Student: What surface does this nanobody cover on its target, a bacterial lipid/polyisoprenoid-binding YceI-like domain-containing protein?

The target sequence is: MKFVAALIVTMGVSTAAMAQSVVMDVVLNPMGDFKGKTSDVKGQAVVNGDEVSAENIVVNLKSLKTGVELRDKHTQKHLETEKFPEAVLLSAKGKGGKGTGKIKIRGVEKDISGVYKVEGKTLKAKFKLKLSDFGIEDINYMGVGVEDEVTLAVTVPVK

The starting nanobody is: QVQLVESGGGLVQAGGSLRLSCAASGFTFSDYAMAWFRRAPGKEREFVAAIQTEDGRTFYTDSVKGRFTISRDHAKNTVSLQMNSLRPEDTAVYYCAAFLPTLFIRRPDDLAYWGQGTRVTVSA

In silico complex, binder last:
Amino acid sequence: MKFVAALIVTMGVSTAAMAQSVVMDVVLNPMGDFKGKTSDVKGQAVVNGDEVSAENIVVNLKSLKTGVELRDKHTQKHLETEKFPEAVLLSAKGKGGKGTGKIKIRGVEKDISGVYKVEGKTLKAKFKLKLSDFGIEDINYMGVGVEDEVTLAVTVPVK
Amino acid sequence: QVQLVESGGGLVQAGGSLRLSCAASGFTFSDYAMAWFRRAPGKEREFVAAIQTEDGRTFYTDSVKGRFTISRDHAKNTVSLQMNSLRPEDTAVYYCAAFLPTLFIRRPDDLAYWGQGTRVTVSA
């Protein structure tokens, strides 16, 4: 009885928020990896039959968190978020769990491809980017290097 | 004011053990991955082992896996390298290092700190 009443009071408002997120997986050889995460993502996917599409999905890069405050500052500085505060999926389309699109980061537009799955009212996608495609220098310090390829996992609502 | 001070080096016979320690000060210890590198005579400095900031995952170069163990003590701001089953090819100066693991470095000067090194000699 008490648990049901408490759940009713708290669920109705806070759980209505849209499920959106970006997780960026970065690998450092040989030092391991870390994740950058944000939920400040605007826009939605459209599902029409067995096809999906999206336009202008906007990610606030200033909101990206890595779990270490100093790393957050360095990430934003090197992404030049004062000049380019947003990453934008300009367009995307998909069918059969595979999709293509065009993304703009640091003023550079690049084609992307990946996979997706629609789960209820959300779409989850995964794709890879090369840091060098966006003008981010090869980072190698004393035999420790960042892998050029990063993996992005994106969750957006479905209209 | 950043200091990384290694200790525990010395002369040891093959098959023996040593424990290296590194005392850190002058920076926020918990923000940095800690690592050991080594330089053998006439060779470039190479990675040995690291321990991450967030989840304490450890990483080792292939030649030391199963023999060396890195650990850190956040209360004492120290990192240690337990070296077992030592071989003559482990002979080197061992350096403690602190790295801020980041994606997008244009090599800012304060992303890596180094100790002075401690010598390990493994005799046959």

Tutor: It is a patch where helices, strands and loops meet, mixing hydrophobic and charged side chains. The structures are models, and every effect on binding is an estimate that no experiment has tested. Residues are numbered sequentially along each chain, without an antibody numbering scheme.

Student: The first candidate combines F59M in the binder's CDR2 loop with T102M in CDR3. What do the original residues touch?

Tutor: That is unknown, because the starting nanobody has no reliable placement on the target. The pair is predicted to leave stability about the same. The placement stays uncertain, and neither methionine is kept.

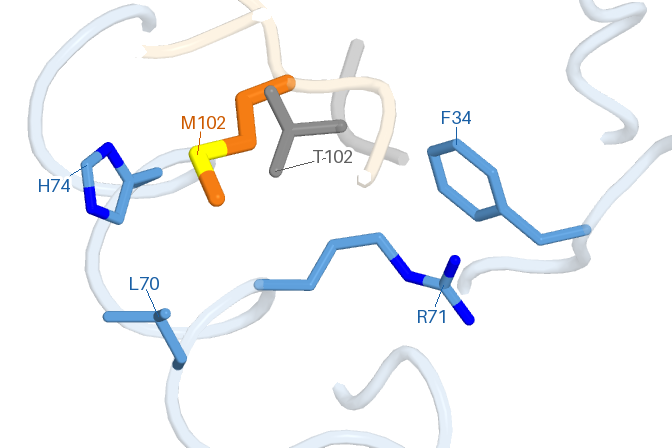
T102M near target F34, L70, R71 and H74, with the old side chain gray, the new one orange and target residues blue. In every panel, a dashed line is a polar contact in that particular model; only those that persist from model to model count as bonds in the text.

Student: What about F59I with F99V in CDR3?

Tutor: Neither phenylalanine has known partners. Exchanging both rings for smaller, branched side chains makes no appreciable predicted difference, and the nanobody still has no settled position.

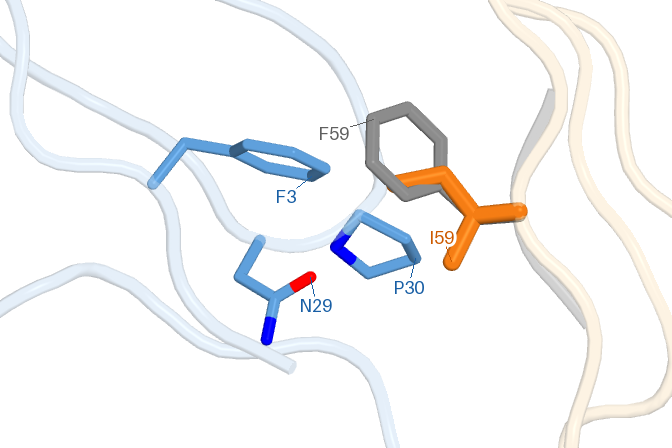
F59I near target F3, N29 and P30, with the old binder laid onto the new pose.

Student: And T102L with L103Y, also at positions without defined contacts?

Tutor: Predicted stability is essentially unchanged. The added bulk in CDR3 brings no dependable interface, so the starting sequence remains the best design so far.

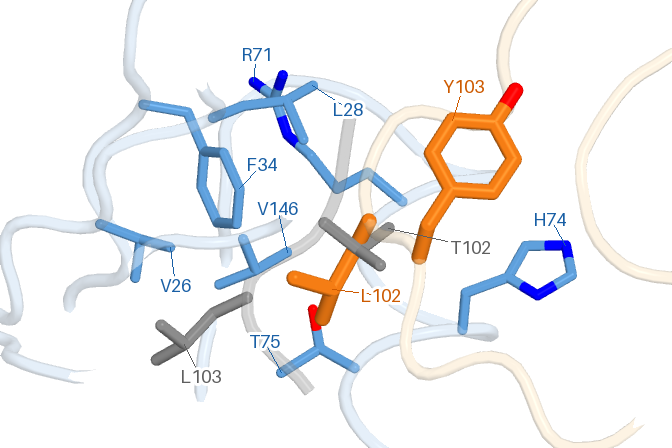
T102L and L103Y near target V26, L28, F34 and H74, with the old binder laid onto the new pose.

Student: Suppose F59I is paired with R106K in CDR3.

Tutor: Again the original contacts are unknown, and the predicted effect is neutral. Lysine preserves arginine's positive charge, but the model is too uncertain to say whether that matters.

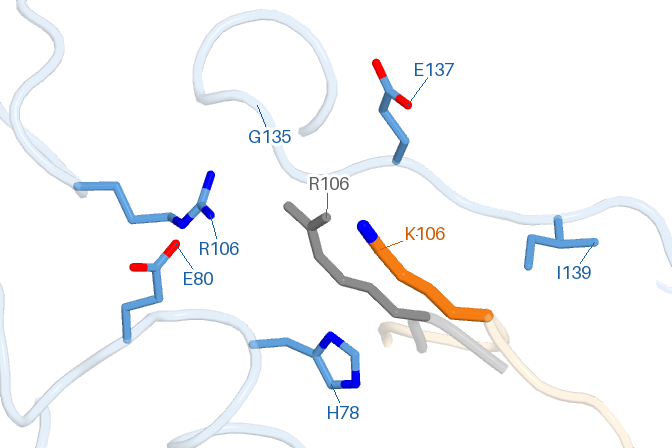
Binder R106K near target H78, E80, E137 and I139.

Student: What does L103K do alone?

Tutor: The leucine's partners are undefined, and replacing it is predicted to destabilize the complex. No trustworthy contacts explain this. Perhaps the position tolerates a charge less well than leucine or tyrosine.

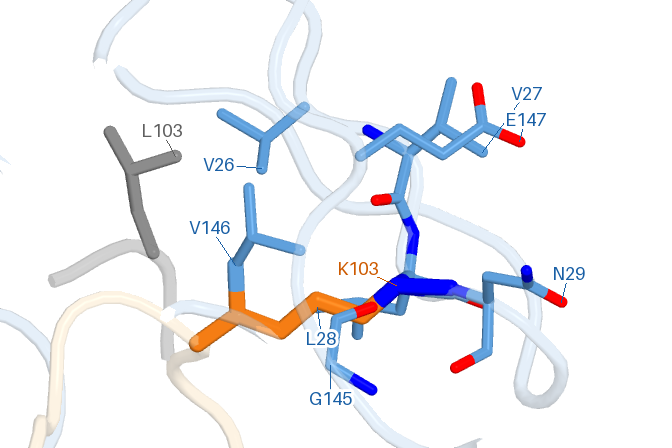
L103K near target V26, L28, V146 and E147.

Student: How about L100V with P101L, neighbors in CDR3?

Tutor: Neither old residue has assignable contacts. Together the mutations are predicted to stabilize the complex greatly, making this the best design so far. The nanobody now has a well-defined position. Its V100 rests against target R71, while L101 fits against target L28, M31, G32 and D33 and hydrogen-bonds to R71 through its backbone. Replacing proline may free the loop to change shape while supplying a larger hydrophobic side chain.

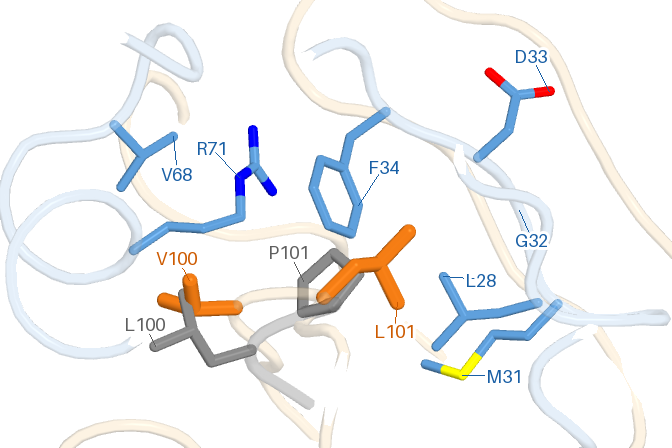
P101L and L100V among target L28, M31, G32, D33 and R71.

Student: Then what if V100L restores leucine in place of the valine touching target R71?

Tutor: Predicted stability hardly moves, so valine stays. The leucine meets target L70 instead. Binder F99 gains target Y141 and V144, and binder W114 hydrogen-bonds to Y141, while framework F37 and F47 lose contacts around target M142 and V144. Those changes may cancel. Since this candidate differs from the start only by P101L, that mutation appears sufficient for the earlier gain.

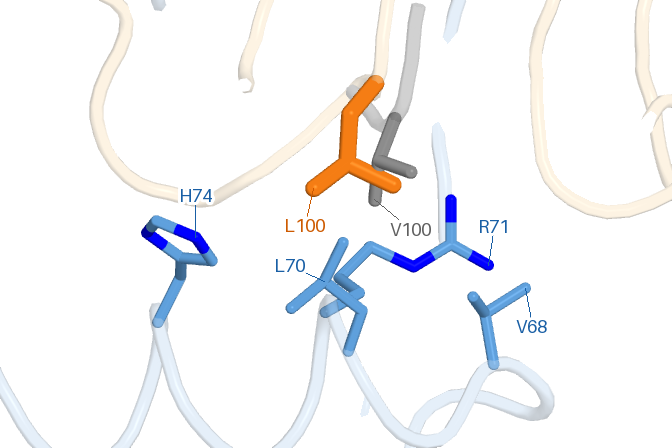
V100L beside target V68, L70, R71 and H74.

Student: What happens with F104K and R107P in CDR3?

Tutor: Binder F104 lies against target H78 and I136, while R107 has no consistent partner. The pair is predicted neither to stabilize nor to destabilize the complex, and is dropped. K104 retains only H78, and P107 finds no lasting contact. Binder V100 gains target L70 and binder L103 gains target T75 and H78, possibly offset by the loss of L101's hydrogen bond.

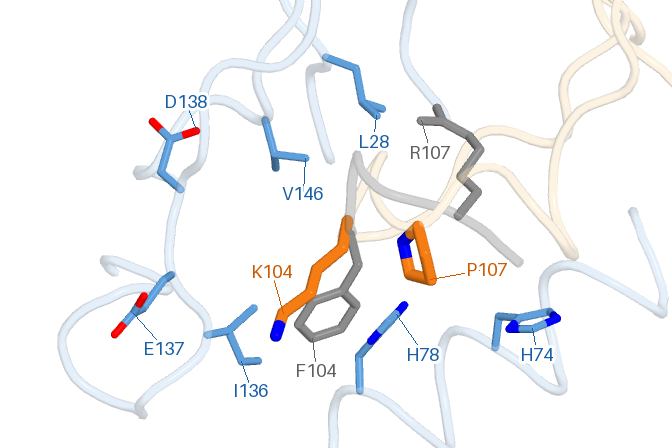
F104K and R107P with target H74, H78, I136, E137 and D138.

Student: And V100L with R107P, replacing the valine against target R71 and that unengaged arginine?

Tutor: This pair is predicted to stabilize the complex, and both mutations join the best design so far. L100 spans target L70 and R71, and P107 sits against target Y141. Binder F99 gains target Y141 and V144, and F104 reaches target I139, although framework F47 loses target M142 and V144. Proline's ring suits an aromatic partner and may steady the loop. Each mutation also appears in a neutral candidate, so the benefit seems to depend on context.

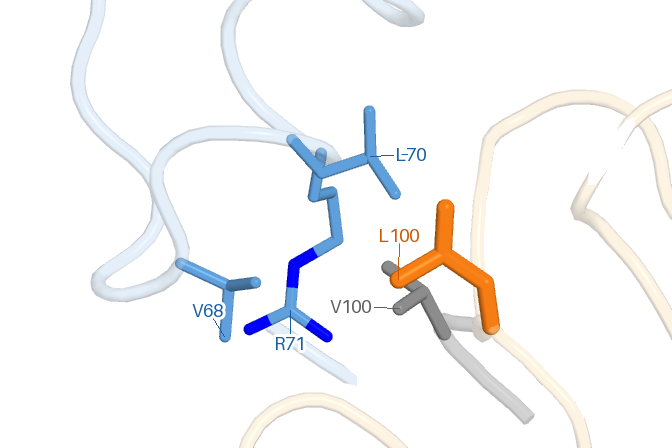
V100L beside target V68, L70 and R71.

Student: Binder D109, in CDR3, only grazes target K77. What does D109N do?

Tutor: It leaves predicted stability much as it is and is not kept. The asparagine has no persistent partner, and binder R106 loses target I139. The aspartate's charge probably contributes little.

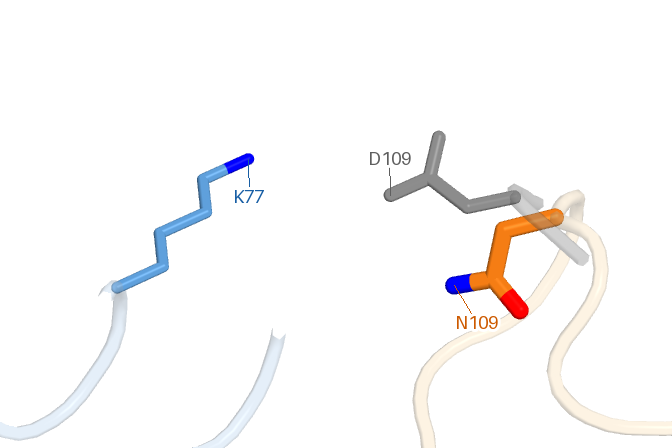
D109N near target K77.

Student: What about E54S and F59Q in CDR2?

Tutor: Binder E54 forms a salt bridge with target R71, and F59 covers target M31 and G32. The mutations are predicted to destabilize the complex severely, and the nanobody can no longer be placed reliably. Serine cannot supply the charge, and glutamine lacks the flat hydrophobic face. Either loss could be responsible.

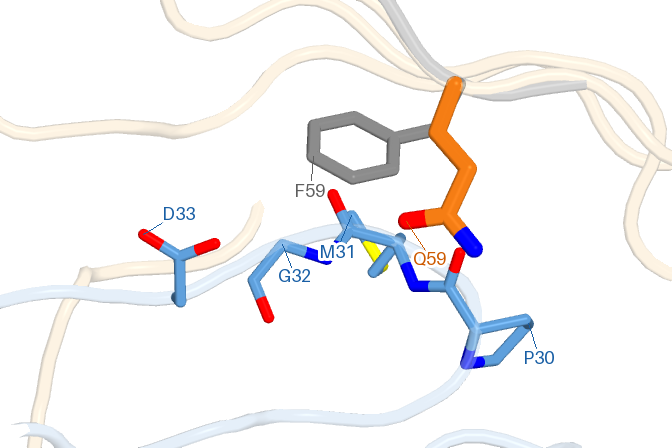
F59Q near target P30, M31, G32 and D33, with the variant laid onto the earlier design's pose.

Student: How does Q52S fare with P107F?

Tutor: Q52, in CDR2, hydrogen-bonds to the backbone of target M31, and P107 leans on target Y141. A large destabilization is predicted. S52 only skims target M31 and D33, and F107 has no regular partner, although binder A35 gains M31. Serine may be too short for the hydrogen bond, or the loop may need proline's shape. This candidate cannot separate the two.

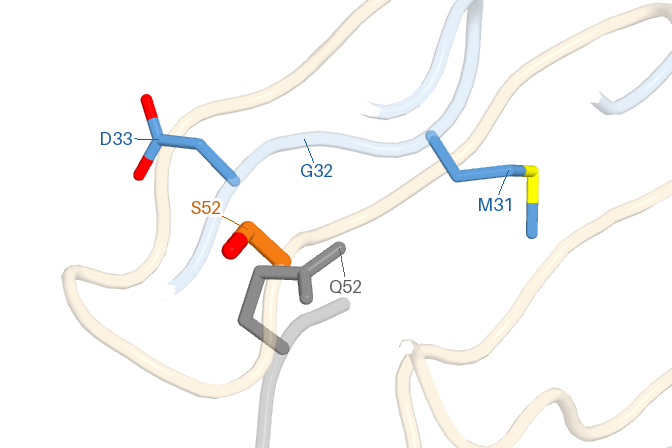
Q52S beside target M31, G32 and D33.

Student: What about F104K alone, where the phenylalanine now touches target H78 and I139?

Tutor: It is predicted to stabilize the complex and is carried forward. K104 lies along target H78 and I136, while binder L103 gains I136 and binder I105 gains target V146. No salt bridge appears, so lysine's flexible chain may simply let its neighbors settle closer. The earlier neutral candidate with F104K differs from this one only by having valine at 100, suggesting that leucine there matters in this version of the loop.

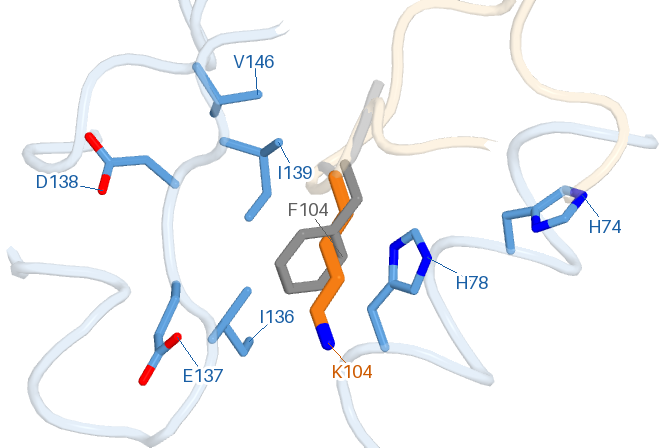
F104K among target H78, I136, E137, I139 and V146.

Student: And D110E with A112T in CDR3?

Tutor: Binder D110 brushes target H74, and A112 rests on target Y141. No real change in stability is predicted, so neither mutation is kept. The longer E110 reaches target L70 and hydrogen-bonds to H74, T112 retains Y141, and binder T102 gains target H78. However, binder F99 loses Y141 and I105 loses target V146, which may balance the gains.

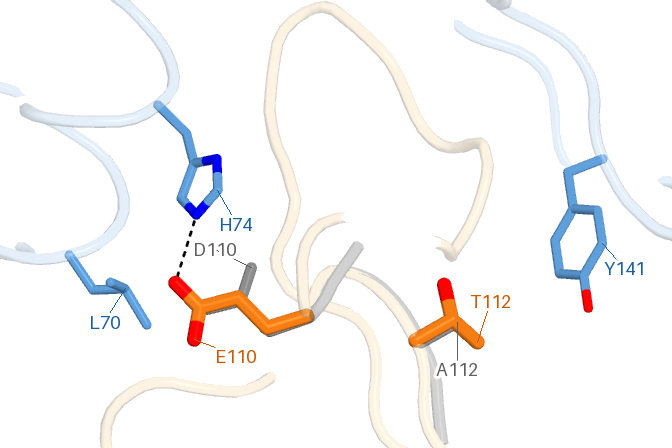
D110E and A112T with target L70, H74 and Y141.

Student: What if A33I in CDR1 accompanies Q52R?

Tutor: Binder A33 lightly contacts target M31, whose backbone hydrogen-bonds with Q52. This candidate is predicted to destabilize the complex strongly. I33 presses against M31, but R52 makes only glancing contacts, and the hydrogen bond disappears. Despite some new framework contacts, binder E54 and T102 both lose target R71. The extra bulk may shift the interface, though neither mutation can be singled out.

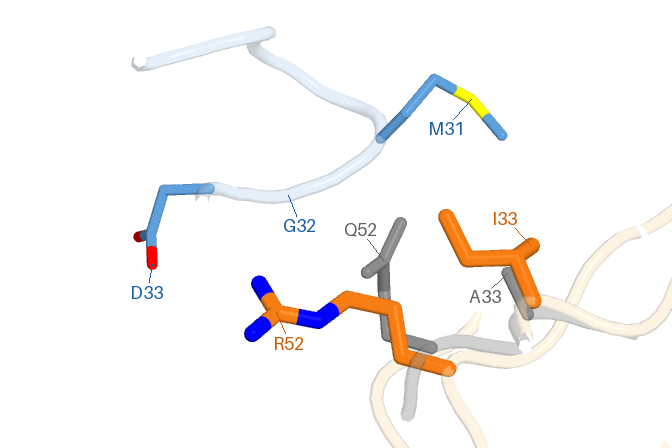
Q52R and A33I near target M31, G32 and D33, with the old binder laid onto the new pose.

Student: How does D110E behave alone, given the aspartate's marginal contact with target H74?

Tutor: Predicted stability stays level, and the best design so far stands. Glutamate again contacts target L70 and hydrogen-bonds to H74, and binder T102 gains target H78. The contacts do not explain the lack of benefit. Possibly the new bond only repays the cost of shedding water.

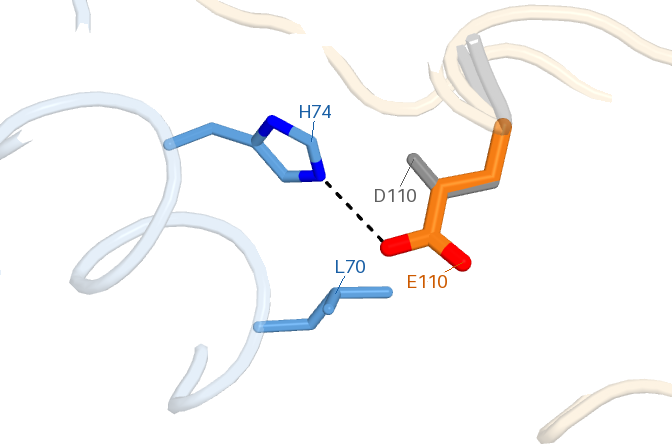
D110E beside target L70 and H74.

Student: What about F59V with L101V?

Tutor: Binder F59 covers target M31 and G32. L101 meets target L28 and G32, with its backbone hydrogen-bonded to target R71. The two valines are predicted to destabilize the complex greatly, leaving the nanobody's position unresolved. They may be too short to cover this stretch of strand, but their separate effects are unknown.

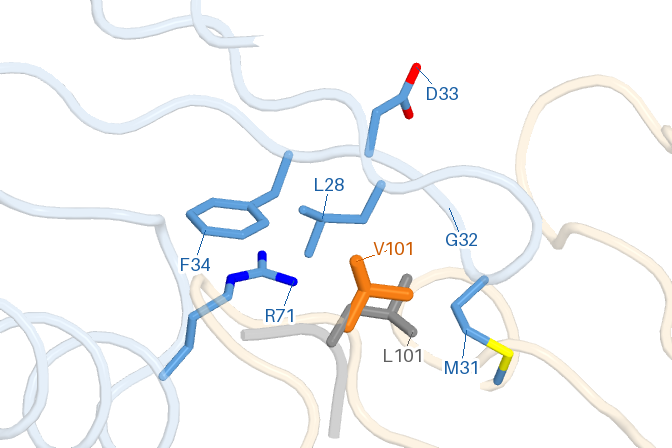
L101V near target L28, M31, G32 and R71.

Student: Which design comes out best overall?

Tutor: The one carrying P101L, F104K and R107P, with the original leucine back at 100. It has a confidently modeled interface and is predicted to form a far more stable complex than the start.

Its sequence is: QVQLVESGGGLVQAGGSLRLSCAASGFTFSDYAMAWFRRAPGKEREFVAAIQTEDGRTFYTDSVKGRFTISRDHAKNTVSLQMNSLRPEDTAVYYCAAFLLTLKIRPPDDLAYWGQGTRVTVSA

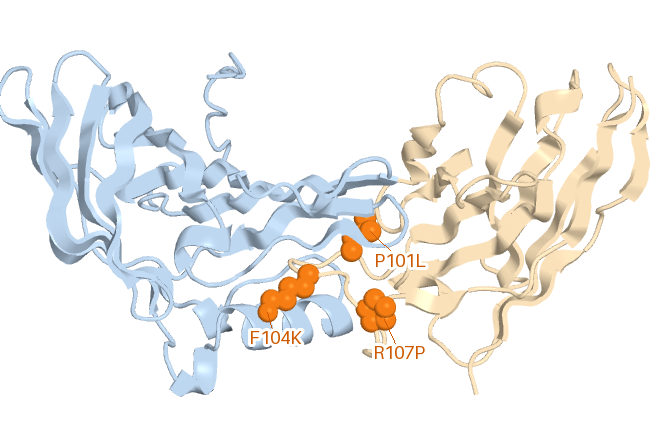
The whole final complex, with the target pale blue, the binder pale orange and the side chains of P101L, F104K and R107P as orange spheres.

Student: So what does this target want from a binder?

Tutor: The predictions favor a largely hydrophobic CDR3. The clearest case is leucine at 101, against target L28 and G32. Leucine at 100 beside target L70 and R71, lysine at 104 along target H78 and I136, and proline at 107 against target Y141 are favored in combination. Binder L103 sits among target V26, F34, L79 and L131, while binder F99 and I105 cover the area around target V144.

In CDR2, they favor keeping glutamine at 52 for the backbone of target M31, glutamate at 54 for target R71, and an aromatic ring at 59 over target M31 and G32, although that evidence comes from paired mutations. They argue against lysine at 103, shrinking 59 and 101 together, or enlarging 33 and 52 together. Extra contacts from position 110 bring no clear predicted gain.